# Side-chain changes in a nanobody against a DUF2383 domain-containing protein

The target, a DUF2383 domain-containing protein from Gammaproteobacteria (possibly one domain of it): MAPMNTVMNEYRNGILQAWRGEQWGRAFFEQLAEATNDPEHRAKWKVLAELEEETGNRLAPLLGDDAEPTSAEDFPPVDTAVAAYSRLAWPQALEQMMTILDPAIERFRALLAMAPDEDRETVQLLFDHEVALKRFAQRELAGNPETSLEPVRAVIRRARAP

The starting binder, a 125-residue nanobody: EVQLLESGGGLVQPGGSLRLSCAASGFTFSDYSMSWVRQAPGKGPEWVSGIDEDGSKIYYARSVKGRFTISRDNSKNTLYLQMNSLRAEDTAVYYCARDNPLMIAALFYGDPDYRGQGTLVTVSS

Residues are numbered sequentially along each chain, not by an antibody scheme. All structures and binding effects described here were predicted, and none was measured.

## The site

In the starting model, the binder's third complementarity-determining region (CDR3) covered a largely nonpolar target surface, including helical residues Trp24, Ala84, Tyr85 and Ile100 and loop residues Phe75 and Pro76. Binder Trp47, in the framework, and Tyr59, in CDR2, rested against the same loop. Nearby, binder Arg62 and Lys65 formed salt bridges with target Asp74 and Glu73, respectively.

Each step made one change to the parent sequence, the best design up to that point, and was judged against it.

## Step 1: proline 101 to threonine

Changing proline 101 to threonine in CDR3 was predicted to impair binding. The proline had rested against target Thr80 and Ala84, whereas the variant could not be placed reliably. Proline restricts the backbone, so its removal may have loosened a useful loop shape.

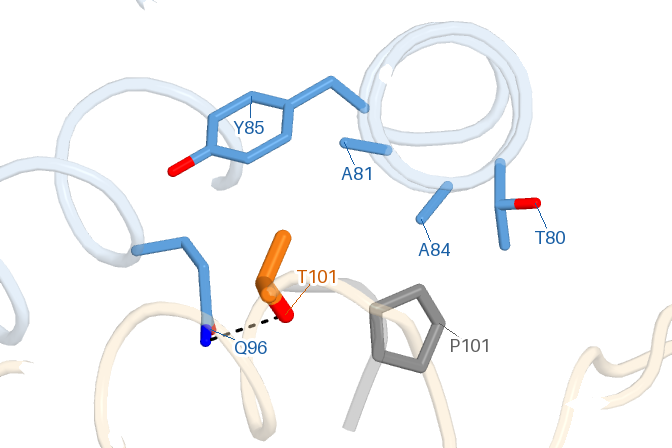
Proline 101 to threonine near target Thr80 and Ala84, with the old side chain gray, the new one orange and target residues blue. Only one of the repeated predictions is pictured each time, with dashes for its possible hydrogen bonds; the text goes by what most predictions agree on, which may be fewer bonds.

## Step 2: leucine 102 to phenylalanine

Predicted binding was weaker after changing leucine 102 to phenylalanine. This CDR3 leucine had fitted among target Ala84, Tyr85, Leu88 and Gln96, with a backbone hydrogen bond to Tyr85. The variant's pose was uncertain, but a rigid ring may suit that space less well than a branched chain.

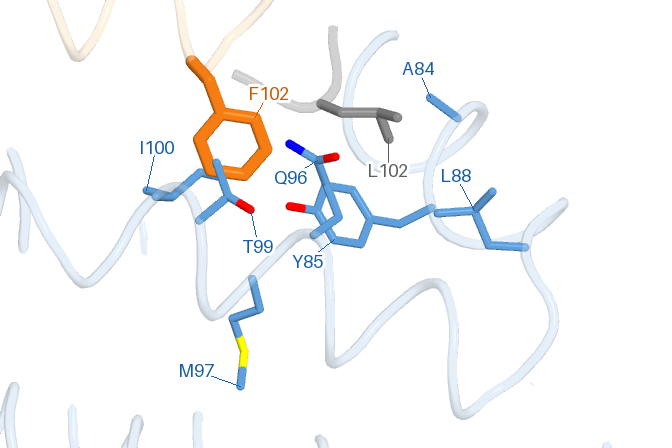
Leucine 102 to phenylalanine, overlaid on the parent's pose beside target Ala84, Tyr85, Leu88 and Gln96.

## Step 3: tyrosine 109 to aspartate

Tyrosine 109 to aspartate, also in CDR3, had a negative predicted effect. The tyrosine had touched target Phe108 and made a backbone hydrogen bond to target Arg107. Although aspartate could in principle pair with that arginine, no dependable pose emerged to support the idea. The starting design remained the parent sequence.

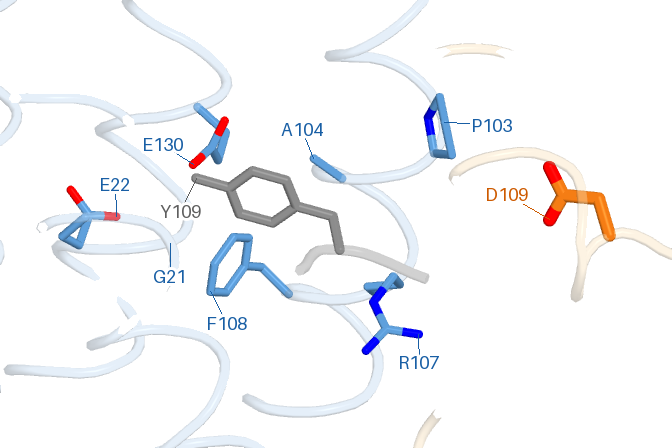
Tyrosine 109 to aspartate, overlaid on the parent's pose near target Arg107 and Phe108.

## Step 4: methionine 103 to asparagine

The modelled interface improved on changing methionine 103 to asparagine in CDR3. Methionine had contacted target Thr99 and Ile100; asparagine kept only Ile100, while binder Arg62 gained packing against target Asp74. A short polar side chain may suit a partly exposed position, though the contacts alone did not explain the gain. Asn103 was carried forward.

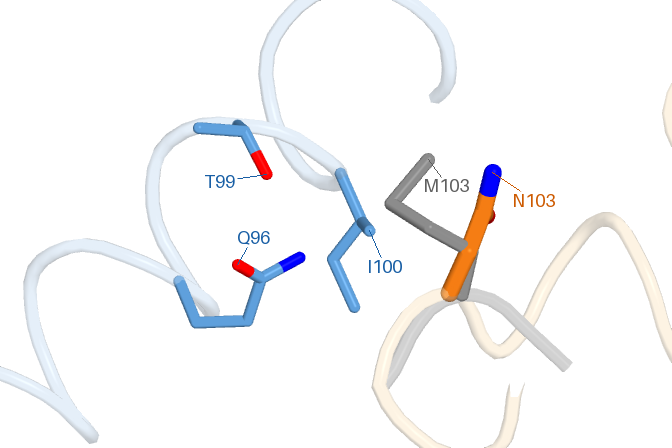
Methionine 103 to asparagine beside target Gln96, Thr99 and Ile100.

## Step 5: isoleucine 104 to tyrosine

Isoleucine 104 to tyrosine left predicted binding about the same. In the parent, this CDR3 residue lay against target Trp24, and tyrosine also reached target Pro76 and Pro77. The site appeared to accommodate the ring without rewarding its wider reach, so isoleucine stayed.

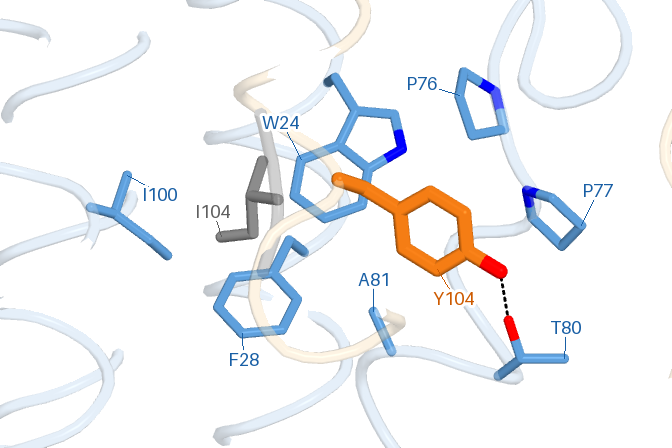
Isoleucine 104 to tyrosine with target Trp24, Pro76 and Pro77.

## Step 6: leucine 107 to isoleucine

The predicted effect of leucine 107 to isoleucine in CDR3 was neutral. Leucine had leaned on target Pro76, and its isomer touched target Trp24 as well. With the same size and similar hydrophobicity, the two probably did much the same job. Leucine was retained.

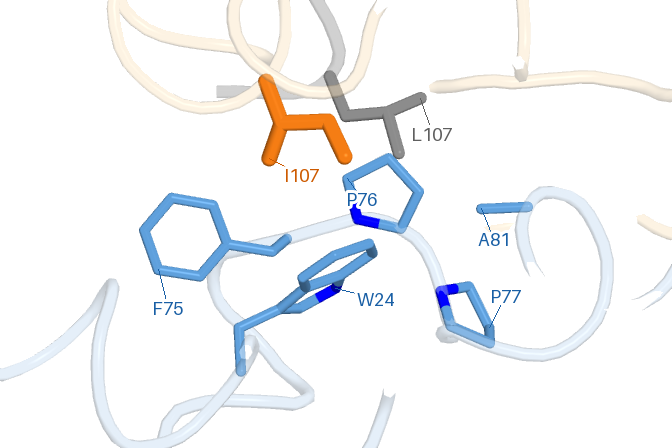
Leucine 107 to isoleucine near target Trp24, Phe75 and Pro76.

## Step 7: leucine 107 to phenylalanine

Changing leucine 107 to phenylalanine made no clear difference to predicted binding. The ring kept target Pro76 and added Trp24. Elsewhere, binder Ile104, Ala105 and Tyr109 gained contacts with target Tyr85, Ile100 and Ala104, respectively. A more extensive interface was not necessarily a more favorable one, and the change was set aside.

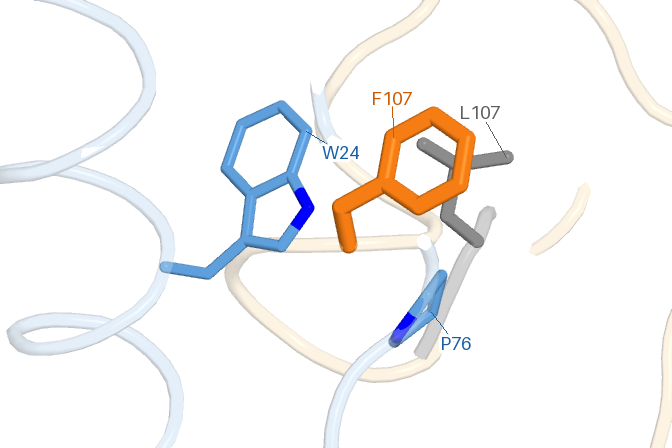
Leucine 107 to phenylalanine beside target Trp24 and Pro76, with the parent overlaid on the variant's pose.

## Step 8: phenylalanine 108 to tyrosine

Predicted binding held steady when CDR3 phenylalanine 108 was changed to tyrosine. Phenylalanine had met target Gly21 and Pro76. Tyrosine lay against target Gln17, Arg20, Gly21 and Phe75, and hydrogen-bonded to the backbone of Gln17, Arg20 and Gly21. Those bonds may only have repaid the cost of taking polar groups out of water. Phenylalanine stayed.

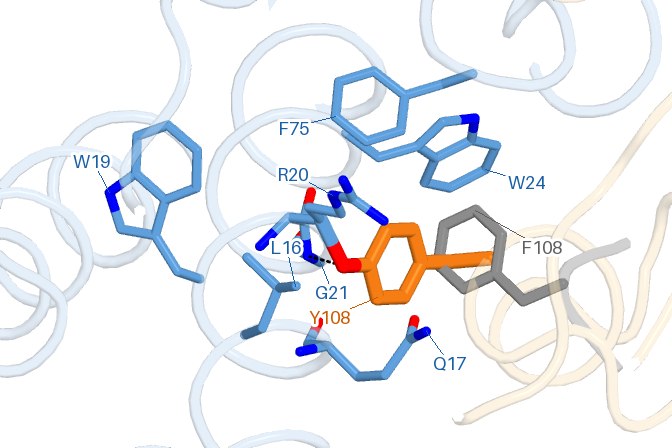
Phenylalanine 108 to tyrosine among target Gln17, Arg20, Gly21 and Phe75.

## Step 9: tyrosine 109 to threonine

Tyrosine 109 to threonine was predicted to impair binding severely. In the current parent, tyrosine lay along target Arg107; the variant had no trustworthy placement. Together with the aspartate result, this suggested that short side chains could not replace the ring's broad surface.

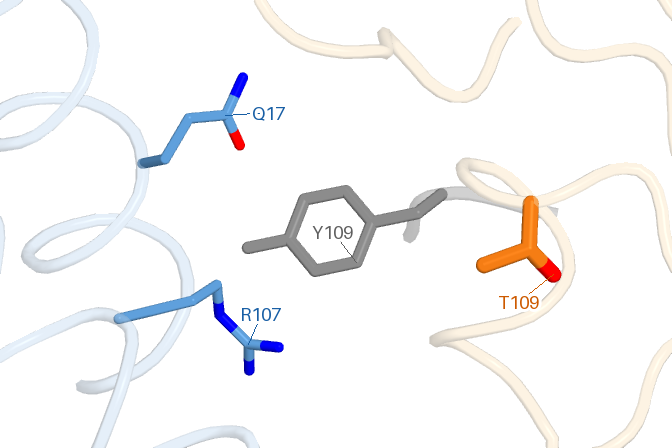
Tyrosine 109 to threonine, overlaid on the parent's pose near target Gln17 and Arg107.

## Step 10: tyrosine 59 to valine

The modelled interface deteriorated sharply with tyrosine 59 to valine. The CDR2 tyrosine had rested on target Pro77, a common pairing of an aromatic face with a proline ring. Valine probably lacked the reach and flat surface needed, although its own contacts could not be established.

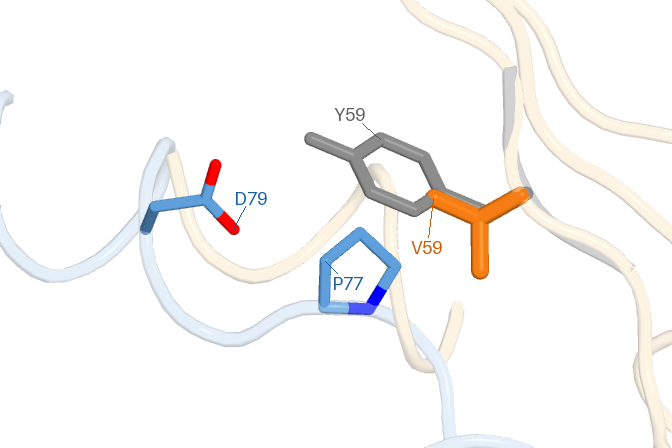
Tyrosine 59 to valine, overlaid on the parent's pose beside target Pro77 and Asp79.

## Step 11: alanine 105 to phenylalanine

Predicted binding was stronger after changing alanine 105 to phenylalanine. In the parent sequence, this CDR3 alanine made no consistent contact with the target. Phenylalanine reached target Trp24 and Ile100, plausibly covering nonpolar surface that a methyl group left open. Phe105 joined Asn103 in the parent sequence.

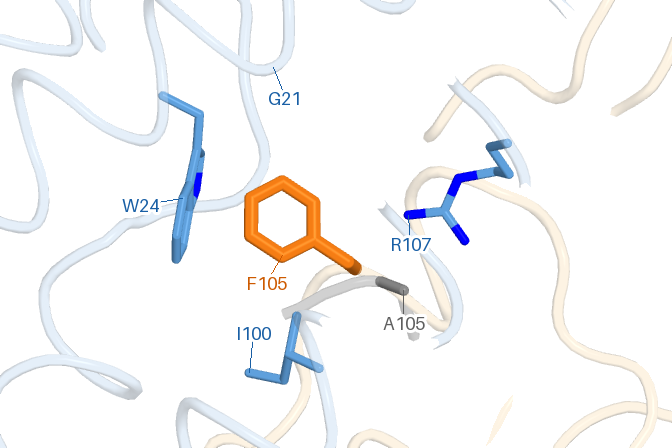
Alanine 105 to phenylalanine near target Trp24 and Ile100.

## Step 12: tyrosine 59 to histidine

Changing tyrosine 59 to histidine had a negative predicted effect. Both rings touched target Pro77, so no lost contact accounted for the result. The smaller, more polar histidine may have covered the proline less well in this parent, and tyrosine was kept.

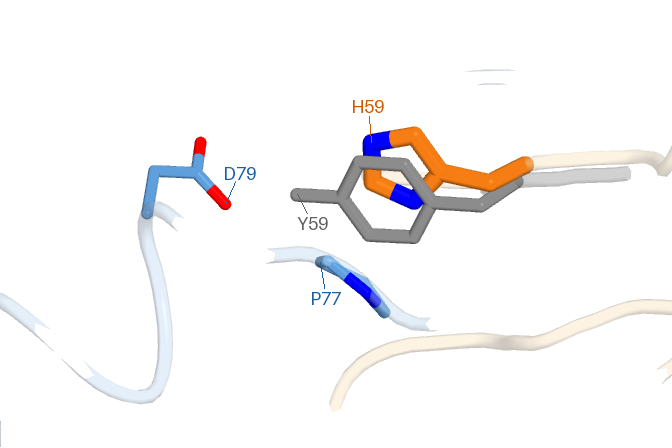
Tyrosine 59 to histidine beside target Pro77 and Asp79.

## Step 13: leucine 102 to tyrosine

With leucine 102 changed to tyrosine, the modelled interface deteriorated. Tyrosine kept the contacts with target Ala84, Tyr85 and Gln96 and added Leu88, but the backbone hydrogen bond to Gln96 disappeared while that to Tyr85 survived. New contacts from binder Ile104 to target Ile100 and binder Phe108 to target Trp24 did not compensate. As with phenylalanine, an aromatic ring seemed a poorer fit here.

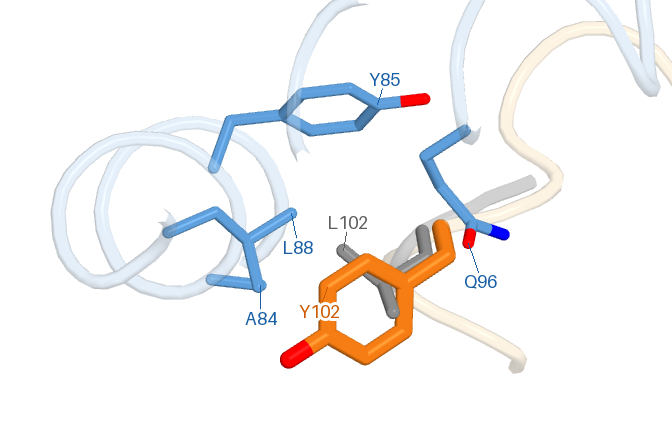
Leucine 102 to tyrosine among target Ala84, Tyr85, Leu88 and Gln96.

## Step 14: phenylalanine 108 to glutamate

Phenylalanine 108 to glutamate made predicted binding far weaker. The ring had sat against target Phe75 and Pro76, whereas glutamate only grazed target Gln17 and Arg20. Binder Ile104 picked up target Phe28 and Tyr85, and binder Phe105 reached target Leu101. Exchanging aromatic packing for a charge without a firm partner probably outweighed those additions.

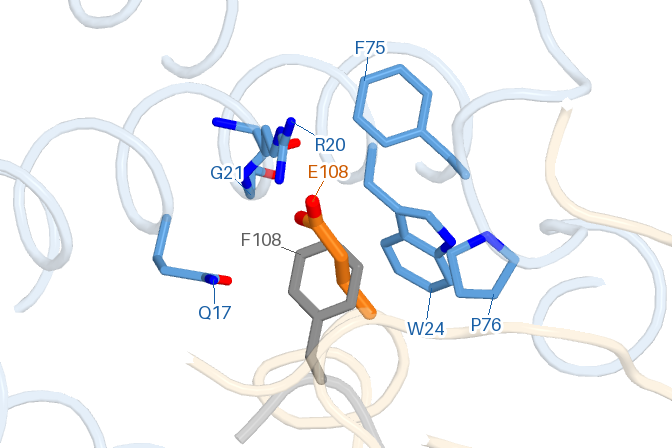
Phenylalanine 108 to glutamate with target Gln17, Arg20, Phe75 and Pro76.

## Step 15: isoleucine 104 to alanine

The change of isoleucine 104 to alanine was predicted to impair binding. Isoleucine had spanned target Trp24 and Pro76 in this parent, and alanine reached only Trp24. Binder Phe105 and Phe108 gained contacts with target Gly25 and Trp24, respectively, without offsetting the loss. Since tyrosine had been tolerated, the position seemed to need bulk more than one exact shape.

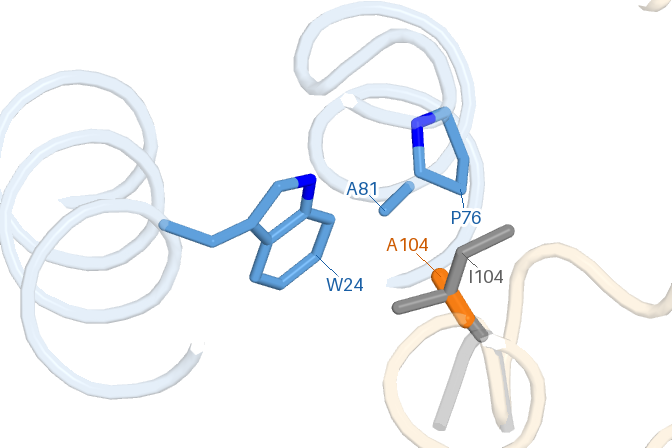
Isoleucine 104 to alanine near target Trp24, Pro76 and Ala81.

## Step 16: alanine 106 to aspartate

The change of alanine 106 to aspartate was predicted to improve binding. Neither residue at this CDR3 position held a lasting contact with the target. Elsewhere, binder Arg62 gained contact with target Glu73, and binder Phe108 lost target Pro76. These shifts offered no clear explanation, though aspartate might have favored a useful loop conformation or suited exposure to water. Asp106 was carried forward with Asn103 and Phe105.

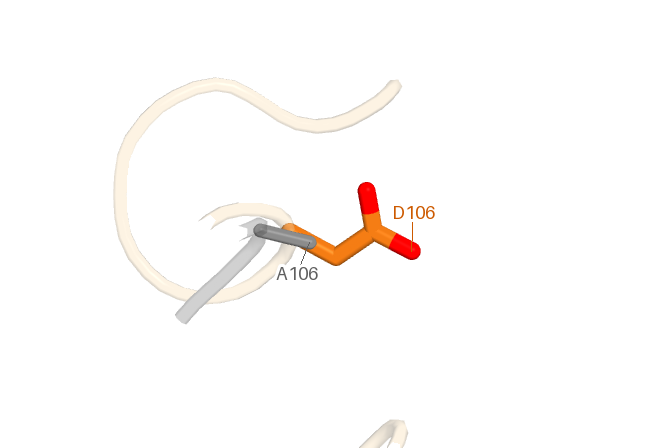
Alanine 106 to aspartate, with no target residue close enough to be drawn.

## Step 17: tyrosine 59 to histidine

In the new parent sequence, tyrosine 59 to histidine left predicted binding essentially unchanged. Histidine again preserved the contact with target Pro77, while binder Leu107 lost target Pro76. The contrast with step 12 suggested that the cost of a smaller ring depended on the rest of the binder. Tyrosine remained in place.

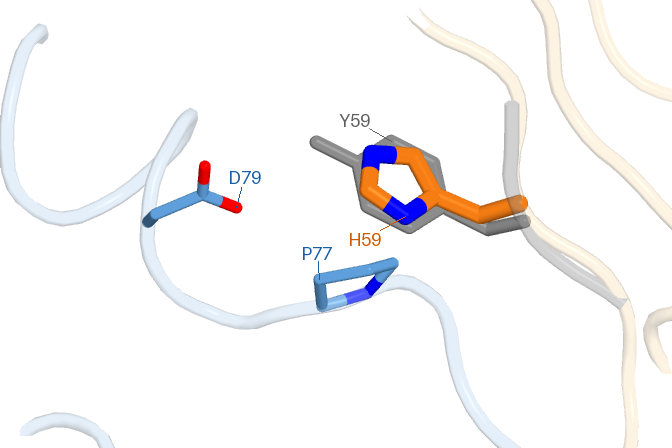
Tyrosine 59 to histidine with target Pro77 and Asp79.

## Step 18: proline 101 to leucine

The predicted effect of proline 101 to leucine was strongly negative. Proline had fitted against target Thr80 and Ala84, but leucine merely brushed these and target Ala81 and Tyr85. Binder Leu102 gained target Leu88, binder Phe105 gained target Trp24, and binder Ile104 exchanged target Phe75 for Pro76.

Farther away, binder framework residues Gly42 and Pro45 lost their backbone hydrogen bonds to target Asn13 and Gln17. Taken with the threonine result, this suggested that proline helped set both the loop's shape and the way the nanobody sat on the target.

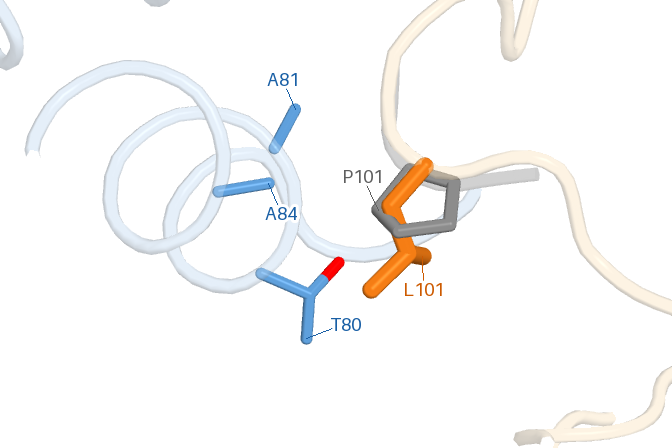
Proline 101 to leucine beside target Thr80, Ala81 and Ala84.

## The resulting design

The best design of the series: EVQLLESGGGLVQPGGSLRLSCAASGFTFSDYSMSWVRQAPGKGPEWVSGIDEDGSKIYYARSVKGRFTISRDNSKNTLYLQMNSLRAEDTAVYYCARDNPLNIFDLFYGDPDYRGQGTLVTVSS

It combined methionine 103 to asparagine, alanine 105 to phenylalanine and alanine 106 to aspartate. Its predicted binding was far stronger than that of the starting design, and its interface was modelled with confidence.

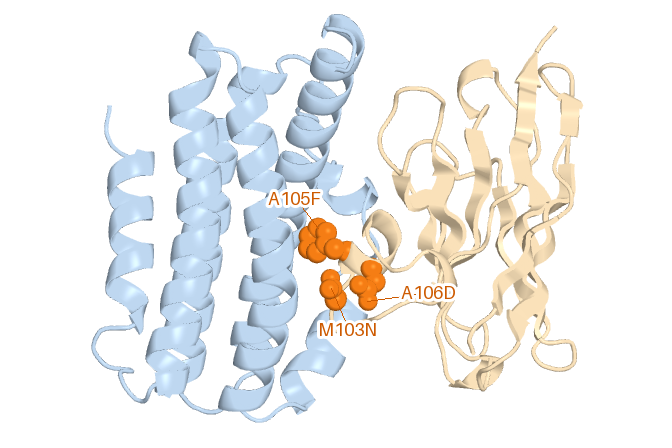
The whole final complex, with the target pale blue, the binder pale orange and side chains that differ from the start as orange spheres.

## What this target wants from a binder

The predictions favored nonpolar coverage of target Trp24, Phe75, Pro76 and Ile100. On the binder, that meant a bulky residue at 104, phenylalanine over alanine at 105, and an aromatic ring at 108, all of which met target Phe75 in the final model. Binder position 107 accepted leucine, isoleucine or phenylalanine, while polar residues were preferred at 103 (asparagine) and 106 (aspartate).

Around this core, the models favored binder Pro101 against target Thr80 and Ala84, binder Leu102 beside target Tyr85 and Gln96, and binder Tyr109 along target Arg107. Target Pro77 was best served by a ring at binder position 59, most dependably tyrosine. In the framework, Trp47 covered target Asp74 through Pro77 and Arg62 formed a salt bridge with target Asp74, though neither binder position was varied.

The changes to avoid, according to the predictions, were replacing the binder's Pro101, putting an aromatic ring at 102, using small side chains at 59, 104 or 109, and placing glutamate at 108. Added contacts alone were an unreliable guide to stronger predicted binding.